Target, acid protease: MSSLKSFLLDKKYKALKMNSTETNHFECKVLINDVEGSFIIDTGASSSCIDFCYAEHFNLFSEDSNIRAAGAGATNMLTKTSTRNKVSIGKWTKKKVDLILFDLSHVNKALSDHDAELVHGIIGADILKRGKAVIDYKTSRLYLK

Starting design, a 63-residue minibinder: PSPEIQSLLEEIDRLYEEAERAGPEERREIYAEIRRLMQELKELAEREAGDDGFKWIFIFFEV

Structure prediction before any mutation:
Amino acid sequence: MSSLKSFLLDKKYKALKMNSTETNHFECKVLINDVEGSFIIDTGASSSCIDFCYAEHFNLFSEDSNIRAAGAGATNMLTKTSTRNKVSIGKWTKKKVDLILFDLSHVNKALSDHDAELVHGIIGADILKRGKAVIDYKTSRLYLK
Amino acid sequence: PSPEIQSLLEEIDRLYEEAERAGPEERREIYAEIRRLMQELKELAEREAGDDGFKWIFIFFEV
């Protein structure tokens, strides 16, 4: 009998076990430019982003952006863009990845108010689509190709 | 942004602040309203695409 994991590994997917937060989100460790951080996996986010305060931490080169962000509990959502980043999630690695710098203080306040650990950023639909993601809620696994 | 978009953004922000103070049942209802307004905002932003040269991304987060 074939399992979902063995089926996807046969198709050259990389598997990663995620953690479930106190707020019932999936979280995993992600390397940005070889620096480790904690990230929410959020299919409700159209783009992946990192809190402004971690730009130097992840060695991001930021530029002004014509992108506005809406949601996450704040208005007037100015962003910056960072390009040419290396992103690793488990054994899955991609280069030349664009990331959005965005104020995530409201996300982290909500997490803190519910006794969840803070995060550095959010992995959204852009990266998930690039990796042809499969999310297995039963086993808390993320598969990327 | 247009006055319509700015008004939606302000209402969404106000609702997030309300949700922070709400109990679980009320918070669930507030998040349902935020989702509805985010869809309205997405449709409005799509109609106005290109007017000011701004692109929009949407991040819905709920606890």
């Amino acid at each position: 009998m074939s399992s979902l994991k063995s089926f996807l590994l046969d198709k050259k997917y990389k598997a990663l076990k995620m953690n479930s937060t106190e707020t019932n989100h999936f979280e995993c460790k992600v390397l940005i430019n070889d620096v480790e951080g904690s990230f929410i996996i959020d299919t409700g986010a159209s783009s992946s982003c990192i809190d402004f305060c971690y730009a130097e931490h992840f060695n991001l080169f930021s530029e002004d952006s014509n992108i506005r962000a809406a949601g996450a509990g704040a208005t007037n959502m100015l962003t910056k863009t960072s390009t040419r980043n290396k992103v690793s999630i488990g054994k899955w690695t991609k280069k030349k990845v664009d990331l959005i710098l965005f104020d995530l203080s409201h996300v982290n306040k909500a997490l803190s108010d519910h006794d969840a650990e803070l995060v550095h950023g959010i992995i959204g639909a852009d990266i998930l689509k690039r990796g042809k993601a499969v999310i297995d809620y039963k086993t808390s696994r993320l598969y990327l190709k | 942004p247009s006055p319509e978009i700015q008004s939606l953004l302000e209402e969404i922000d106000r609702l997030y602040e309300e949700a922070e103070r709400a109990g679980p049942e009320e918070r669930r209802e507030i998040y349902a309203e935020i989702r509805r307004l985010m869809q309205e905002l997405k449709e409005l932003a799509e109609r106005e695409a290109g007017d000011d040269g701004f692109k929009w991304i949407f991040i819905f987060f709920e606890v």

All structures and outcomes below were predicted by a model, and none was measured in an experiment.

## Variant 1: L41->V and W56->M

In the starting binder, L41 in helix 2 only grazed target A70, while W56 in the strand lay against target R68, A69 and A70. Swapping both was predicted to destabilize the complex, so the starting design was kept. The variant could not be placed reliably on the target. Losing the broad indole ring may have mattered, but its effect could not be separated from that of L41->V.

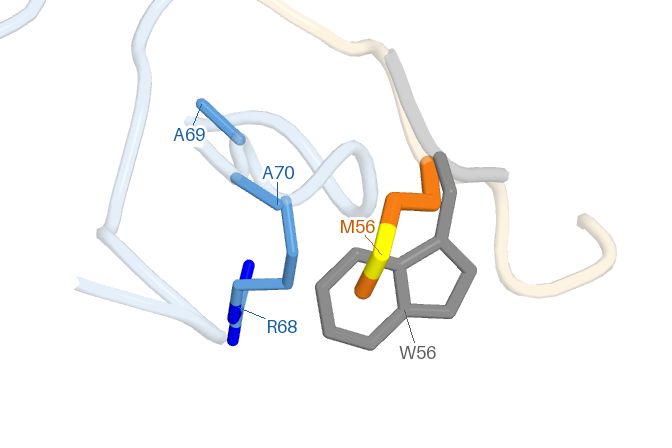
W56->M beside target R68, A69 and A70, with the old side chain in gray, the new one in orange and target residues in blue. The close-ups each come from a single predicted structure, whose polar contacts are dashed; some don't hold up in repeat predictions, and the text doesn't count them.

## Variant 2: Y16->M and L41->S

Binder Y16, in helix 1, covered target G71, A72 and G73, and L41 sat at the edge of target A70. The pair was expected to reduce affinity and was dropped. No dependable binding geometry emerged. A flat ring may suit this glycine-rich loop better than methionine, or serine may have disturbed the binder's own packing.

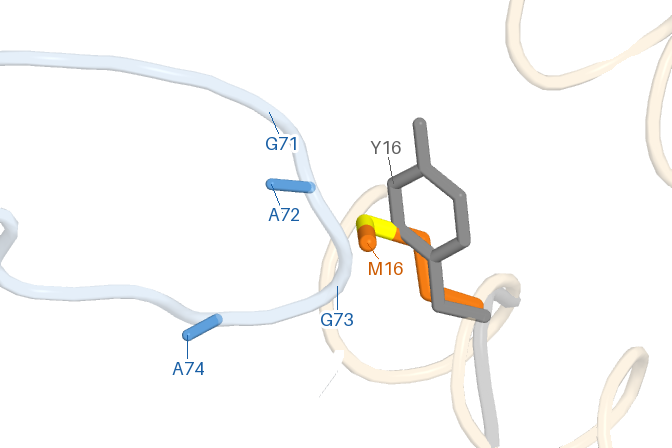
Y16->M, laid onto the earlier design's pose, with target G71, A72, G73 and A74.

## Variant 3: L9->G and K55->R

L9 in the binder's first helix touched target A70, and K55 made backbone hydrogen bonds with target N66 and R68. These swaps were predicted to destabilize the complex relative to the start. The binder's position became uncertain. Arginine can make the same backbone bonds, so helix-weakening glycine seemed the likelier cause, though neither swap was tried alone.

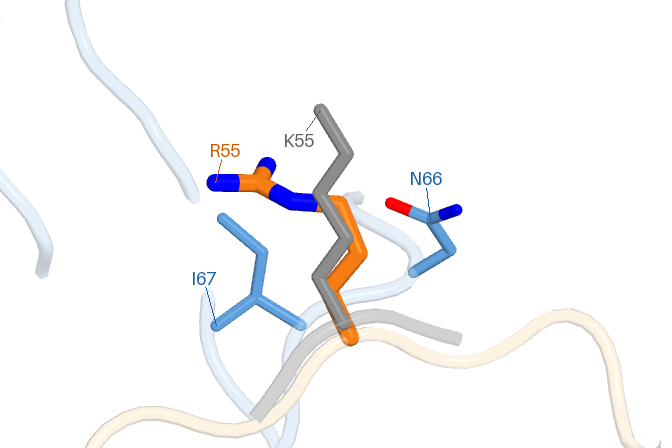
K55->R with target N66 and I67.

## Variant 4: Y16->Q and F61->Y

Binder Y16 rested on target G71 to G73, and F61, in the loop after the strand, met target H25, V107 and L111. Reduced affinity was expected, leaving the start as the best design so far. The model gave no trustworthy arrangement. Losing the ring at 16 or bringing a hydroxyl into a largely nonpolar patch could each have contributed.

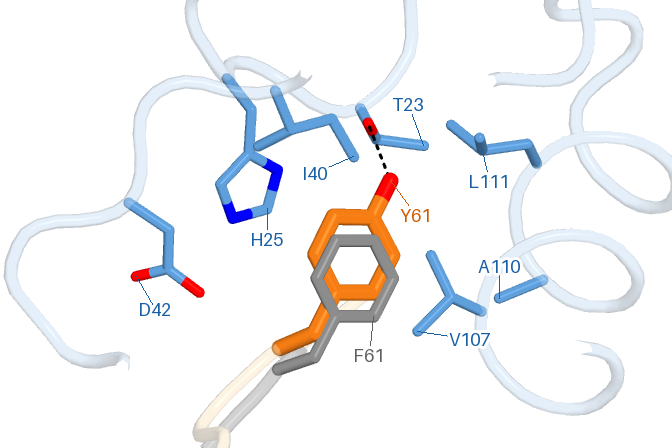
F61->Y among target H25, I40, D42, V107 and L111.

## Variant 5: F54->I

F54, in the binder loop before the strand, leaned on target N66 and R68. Isoleucine was predicted to stabilize the complex greatly, and this became the best design so far.

I54 touched only R68. Binder L9 left target A70 for N76 and a backbone hydrogen bond to T75, which binder I12 also reached. Meanwhile, binder D13 and Y16 lost contact with target A74 and A72, respectively. The smaller side chain may have let helix 1 settle more favorably.

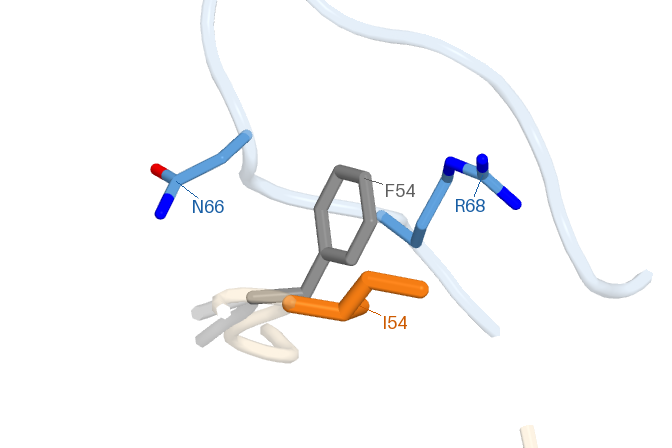
F54->I with target N66 and R68.

## Variant 6: F61->L

Binder F61 now sat among target H25, I40, V107 and L111. The swap was expected to reduce affinity, so phenylalanine stayed. Leucine kept those partners except L111, which binder V63 picked up, and a hydrogen bond from binder R27 to target H114 disappeared. That lost bond may have contributed in this sequence context.

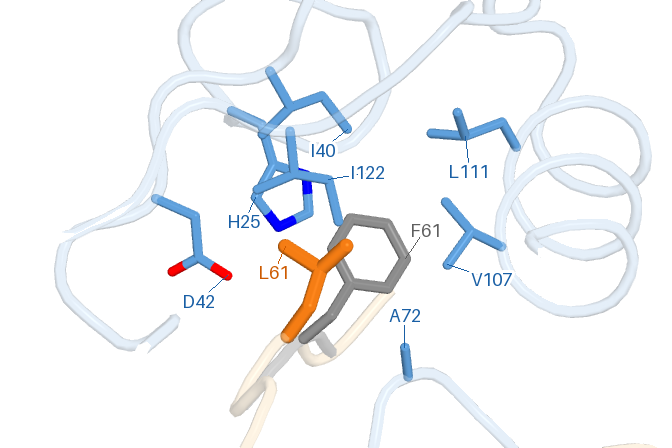
F61->L among target H25, I40, V107 and L111.

## Variant 7: D13->S and E62->T

In helix 1, binder D13 hydrogen-bonded to both the backbone and side chain of target T75. Near the binder's end, the E62 backbone bonded to target H25. A large destabilization was predicted, and neither swap was kept. The variant had no well-defined placement. Serine may be too short to replace aspartate's bonds, although E62->T could share the blame.

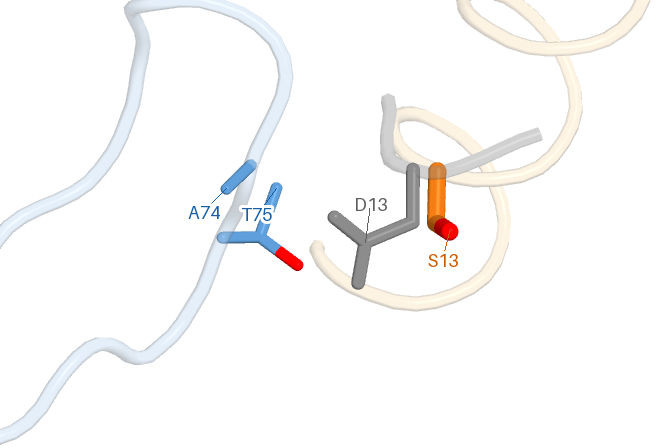
D13->S with target A74 and T75.

## Variant 8: K55->Q and W56->Y

Binder K55 paired with the backbone of target N66 and R68 and touched I67, while W56 spanned target R68, A69, A70 and N76. Changing both was expected to reduce affinity sharply, and the variant was set aside. Its new contacts could not be assigned reliably. Tyrosine's smaller ring perhaps covered too little surface, but glutamine's part remained unknown.

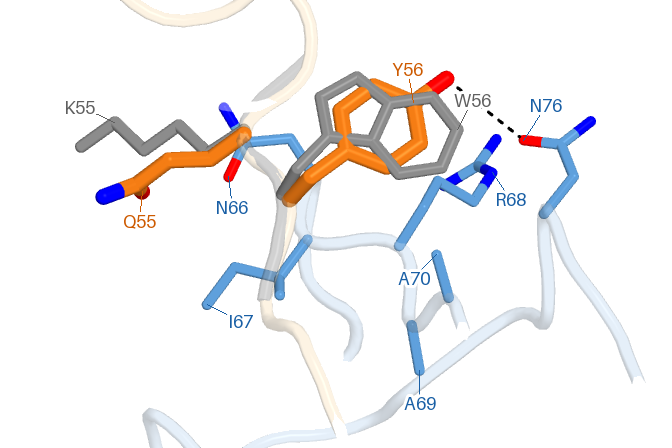
W56->Y and K55->Q with target N66 to A70 and N76.

## Variant 9: E11->Q and F60->E

Binder E11, in helix 1, had no lasting target contact. F60, at the strand's end, touched target G44 and paired with its backbone. Together the swaps were predicted to stabilize the complex, and both were carried forward.

E60 kept the same interactions, Q11 stayed off the interface, and binder M38 lost target G71. These contacts did not explain the gain, though they suggested that the pairing at 60 needed no aromatic ring.

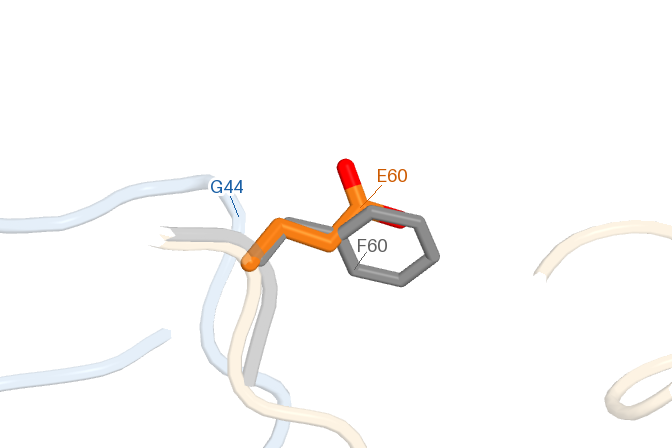
F60->E with target G44.

## Variant 10: W56->M

Binder W56 still bridged target R68, A69, A70 and N76. On its own, methionine was expected to reduce affinity greatly, so tryptophan was retained. The model found no convincing way to seat the variant. A flexible, narrow side chain probably could not replace the rigid surface of the indole.

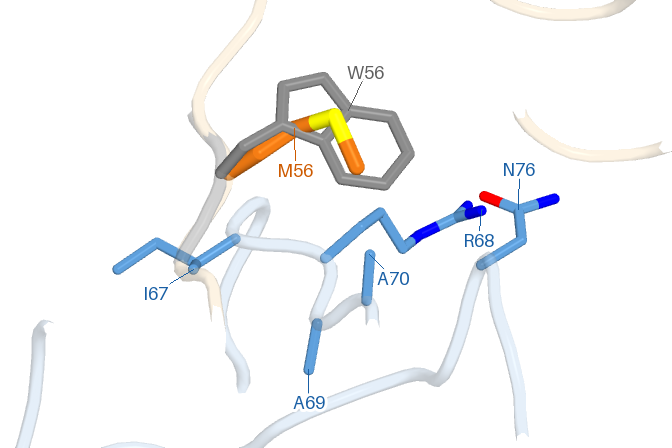
W56->M with target I67 to A70 and N76.

## Variant 11: L9->M and W56->M

Binder L9 lay against target T75 and N76, and W56 against target R68 to A70 and N76. The combination was predicted to destabilize the complex and was discarded.

M9 kept leucine's contacts, but M56 only brushed target I67, R68 and A70. Binder G53 and K55 also lost their backbone hydrogen bonds to target N66, suggesting that tryptophan helped hold the start of the strand in place.

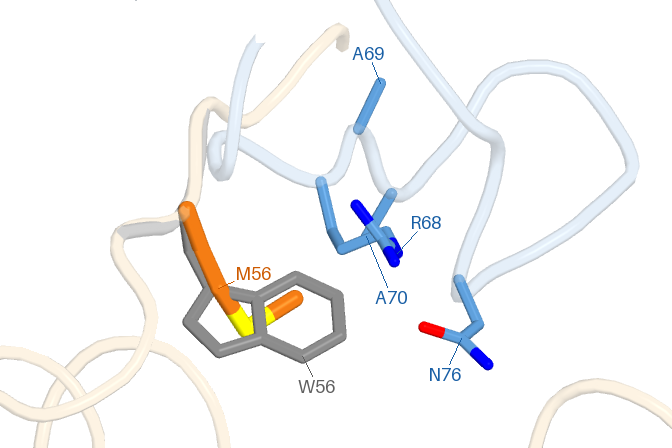
W56->M with target R68, A69, A70 and N76.

## Variant 12: A19->L and F61->L

Binder A19, in helix 1, made no consistent target contact, whereas F61 touched target H25, I40, A72, V107 and L111. This pair was expected to enhance affinity and gave the new best design so far.

L19 remained off the target. L61 met target H25, I40, D42 and V107, and binder V63 took up L111. Since F61->L had been unfavorable in variant 6, its effect apparently depended on context. L19 might have firmed up the helix, but Q11 and E60 had also arrived since then, so no single swap could be credited.

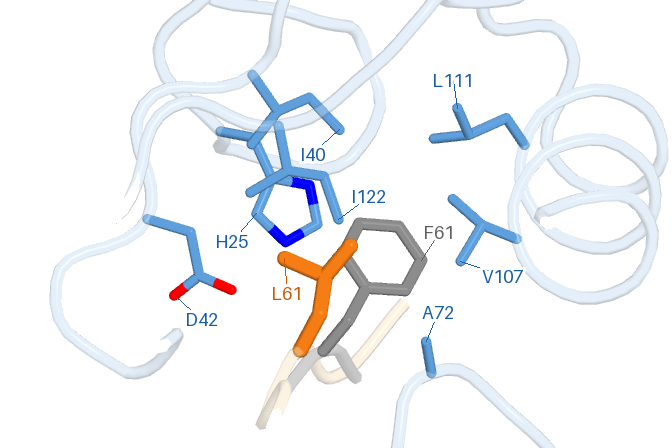
F61->L among target H25, I40, D42, A72, V107 and L111.

## Variant 13: L9->M

Binder L9 touched target T75 and N76, with a backbone hydrogen bond to T75. Methionine was predicted to destabilize the complex and was not adopted. It preserved those interactions, but binder W56 lost target A69. The longer side chain may have nudged the tryptophan, which shared N76 with it.

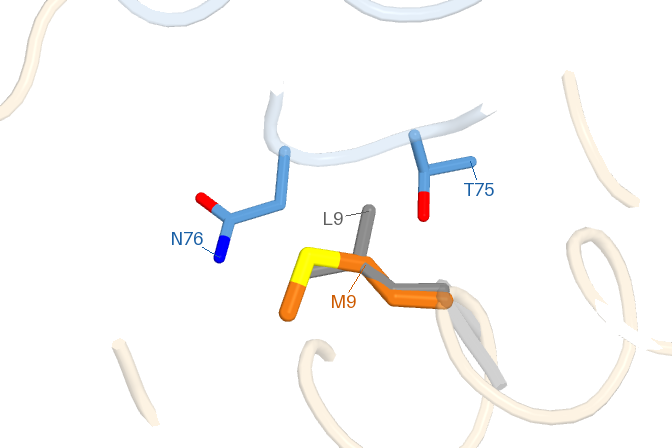
L9->M with target T75 and N76.

## Variant 14: L9->M and E10->A

Binder L9, against target T75 and N76, was swapped along with its neighbor E10, which had no regular target partner. Lower affinity was expected, and the best design so far stood. M9 held the same contacts, A10 added none, and binder W56 again lost target A69. Alanine seemingly could not offset the cost of methionine.

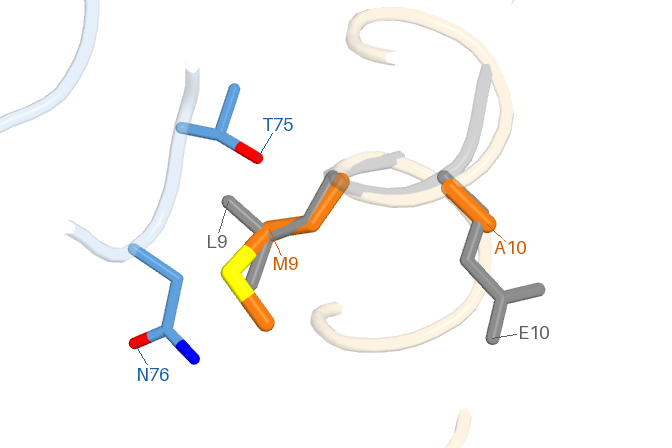
L9->M and E10->A with target T75 and N76.

## Variant 15: Q39->A

Q39, in the binder's second helix, had no persistent contact with the target. Alanine was expected to leave affinity about unchanged and was not carried forward. It made no contact either, consistent with a position that contributed little to the interface.

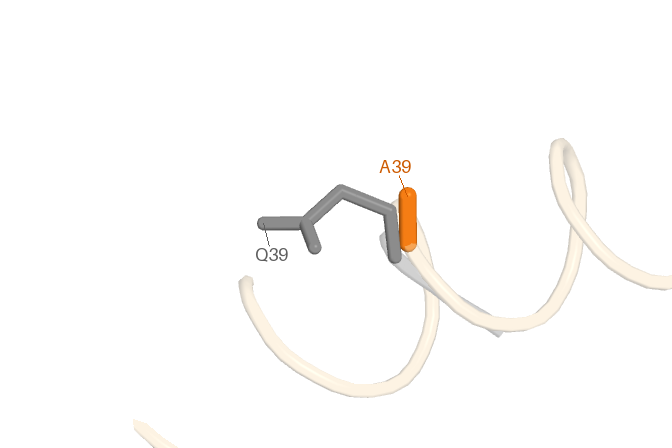
Q39->A, with no target residue close enough to be drawn.

## Variant 16: I54->P

Binder I54 rested against target R68. With proline there, the complex was predicted to be less stable, so isoleucine remained. P54 still touched R68, but binder G53 lost its backbone hydrogen bond to target N66. Proline's constrained backbone probably altered the loop leading into the strand.

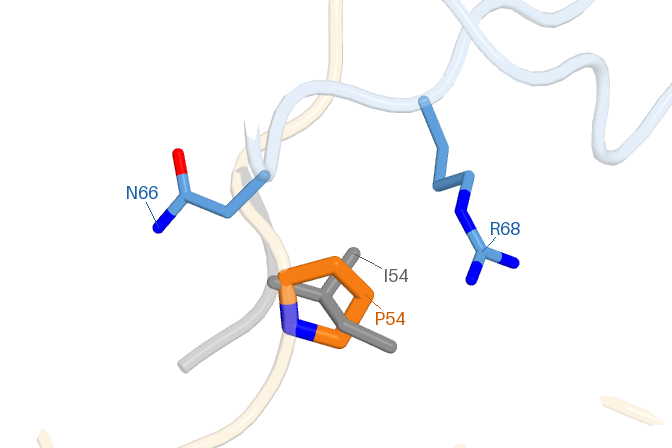
I54->P with target N66 and R68.

## Variant 17: L9->M and A49->L

Binder L9 contacted target T75 and N76, while A49, in a binder loop, had no stable target partner. The swaps were expected to reduce affinity and were rejected. L49 gained no contact. M9 kept both neighbors but lost the hydrogen bond to T75, and binder W56 lost target A69. The resemblance to variant 13 pointed to methionine as a likely cause.

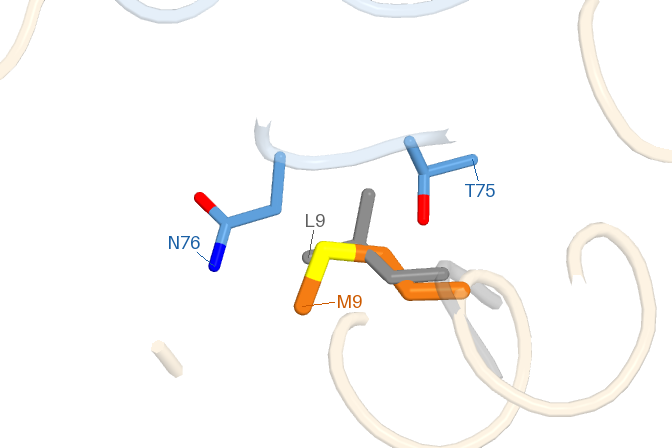
L9->M beside target T75 and N76.

## The final design and what the predictions favor

Variant 12 was the best overall, carrying E11->Q, A19->L, F54->I, F60->E and F61->L. Its interface was modelled with confidence, and its complex was predicted to be far more stable than the starting one.

Final sequence: PSPEIQSLLEQIDRLYEELERAGPEERREIYAEIRRLMQELKELAEREAGDDGIKWIFIELEV

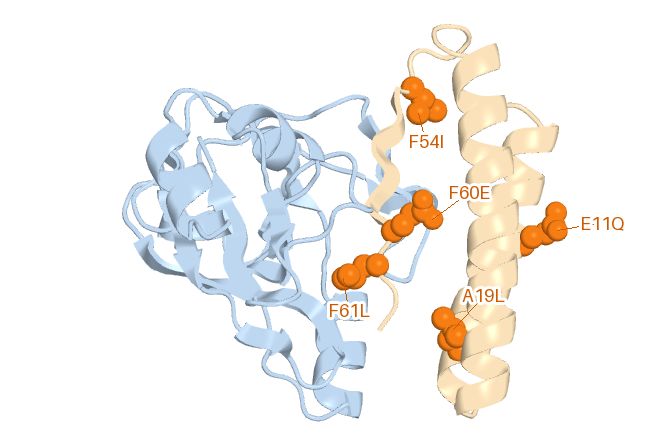
The whole final complex, with the target in pale blue, the binder in pale orange and side chains that differ from the start as orange spheres.

The predictions favor a binder strand, residues 55 to 60, that pairs with the target backbone on both sides: N66, R68, A70 and A72 along one edge, and G44 and S46 along the other. Its clearest side-chain preference is the broad ring of W56. Binder I57 and I59 supply nonpolar contacts to target I100 and F102, though neither was varied, and position 60 accepts glutamate.

Before the strand, isoleucine is favored at binder position 54 over phenylalanine or proline. After it, nonpolar residues at 61 and 63 cover the target patch around I40, V107 and L111, with leucine at 61 favored only alongside other swaps. In helix 1, the favored arrangement has leucine at 9 and a hydrogen-bonding aspartate at 13 against target T75, and tyrosine at 16 over the glycine-rich loop, although 13 and 16 were changed only in paired swaps. The predictions argue most directly against methionine at binder positions 9 and 56, and proline at 54.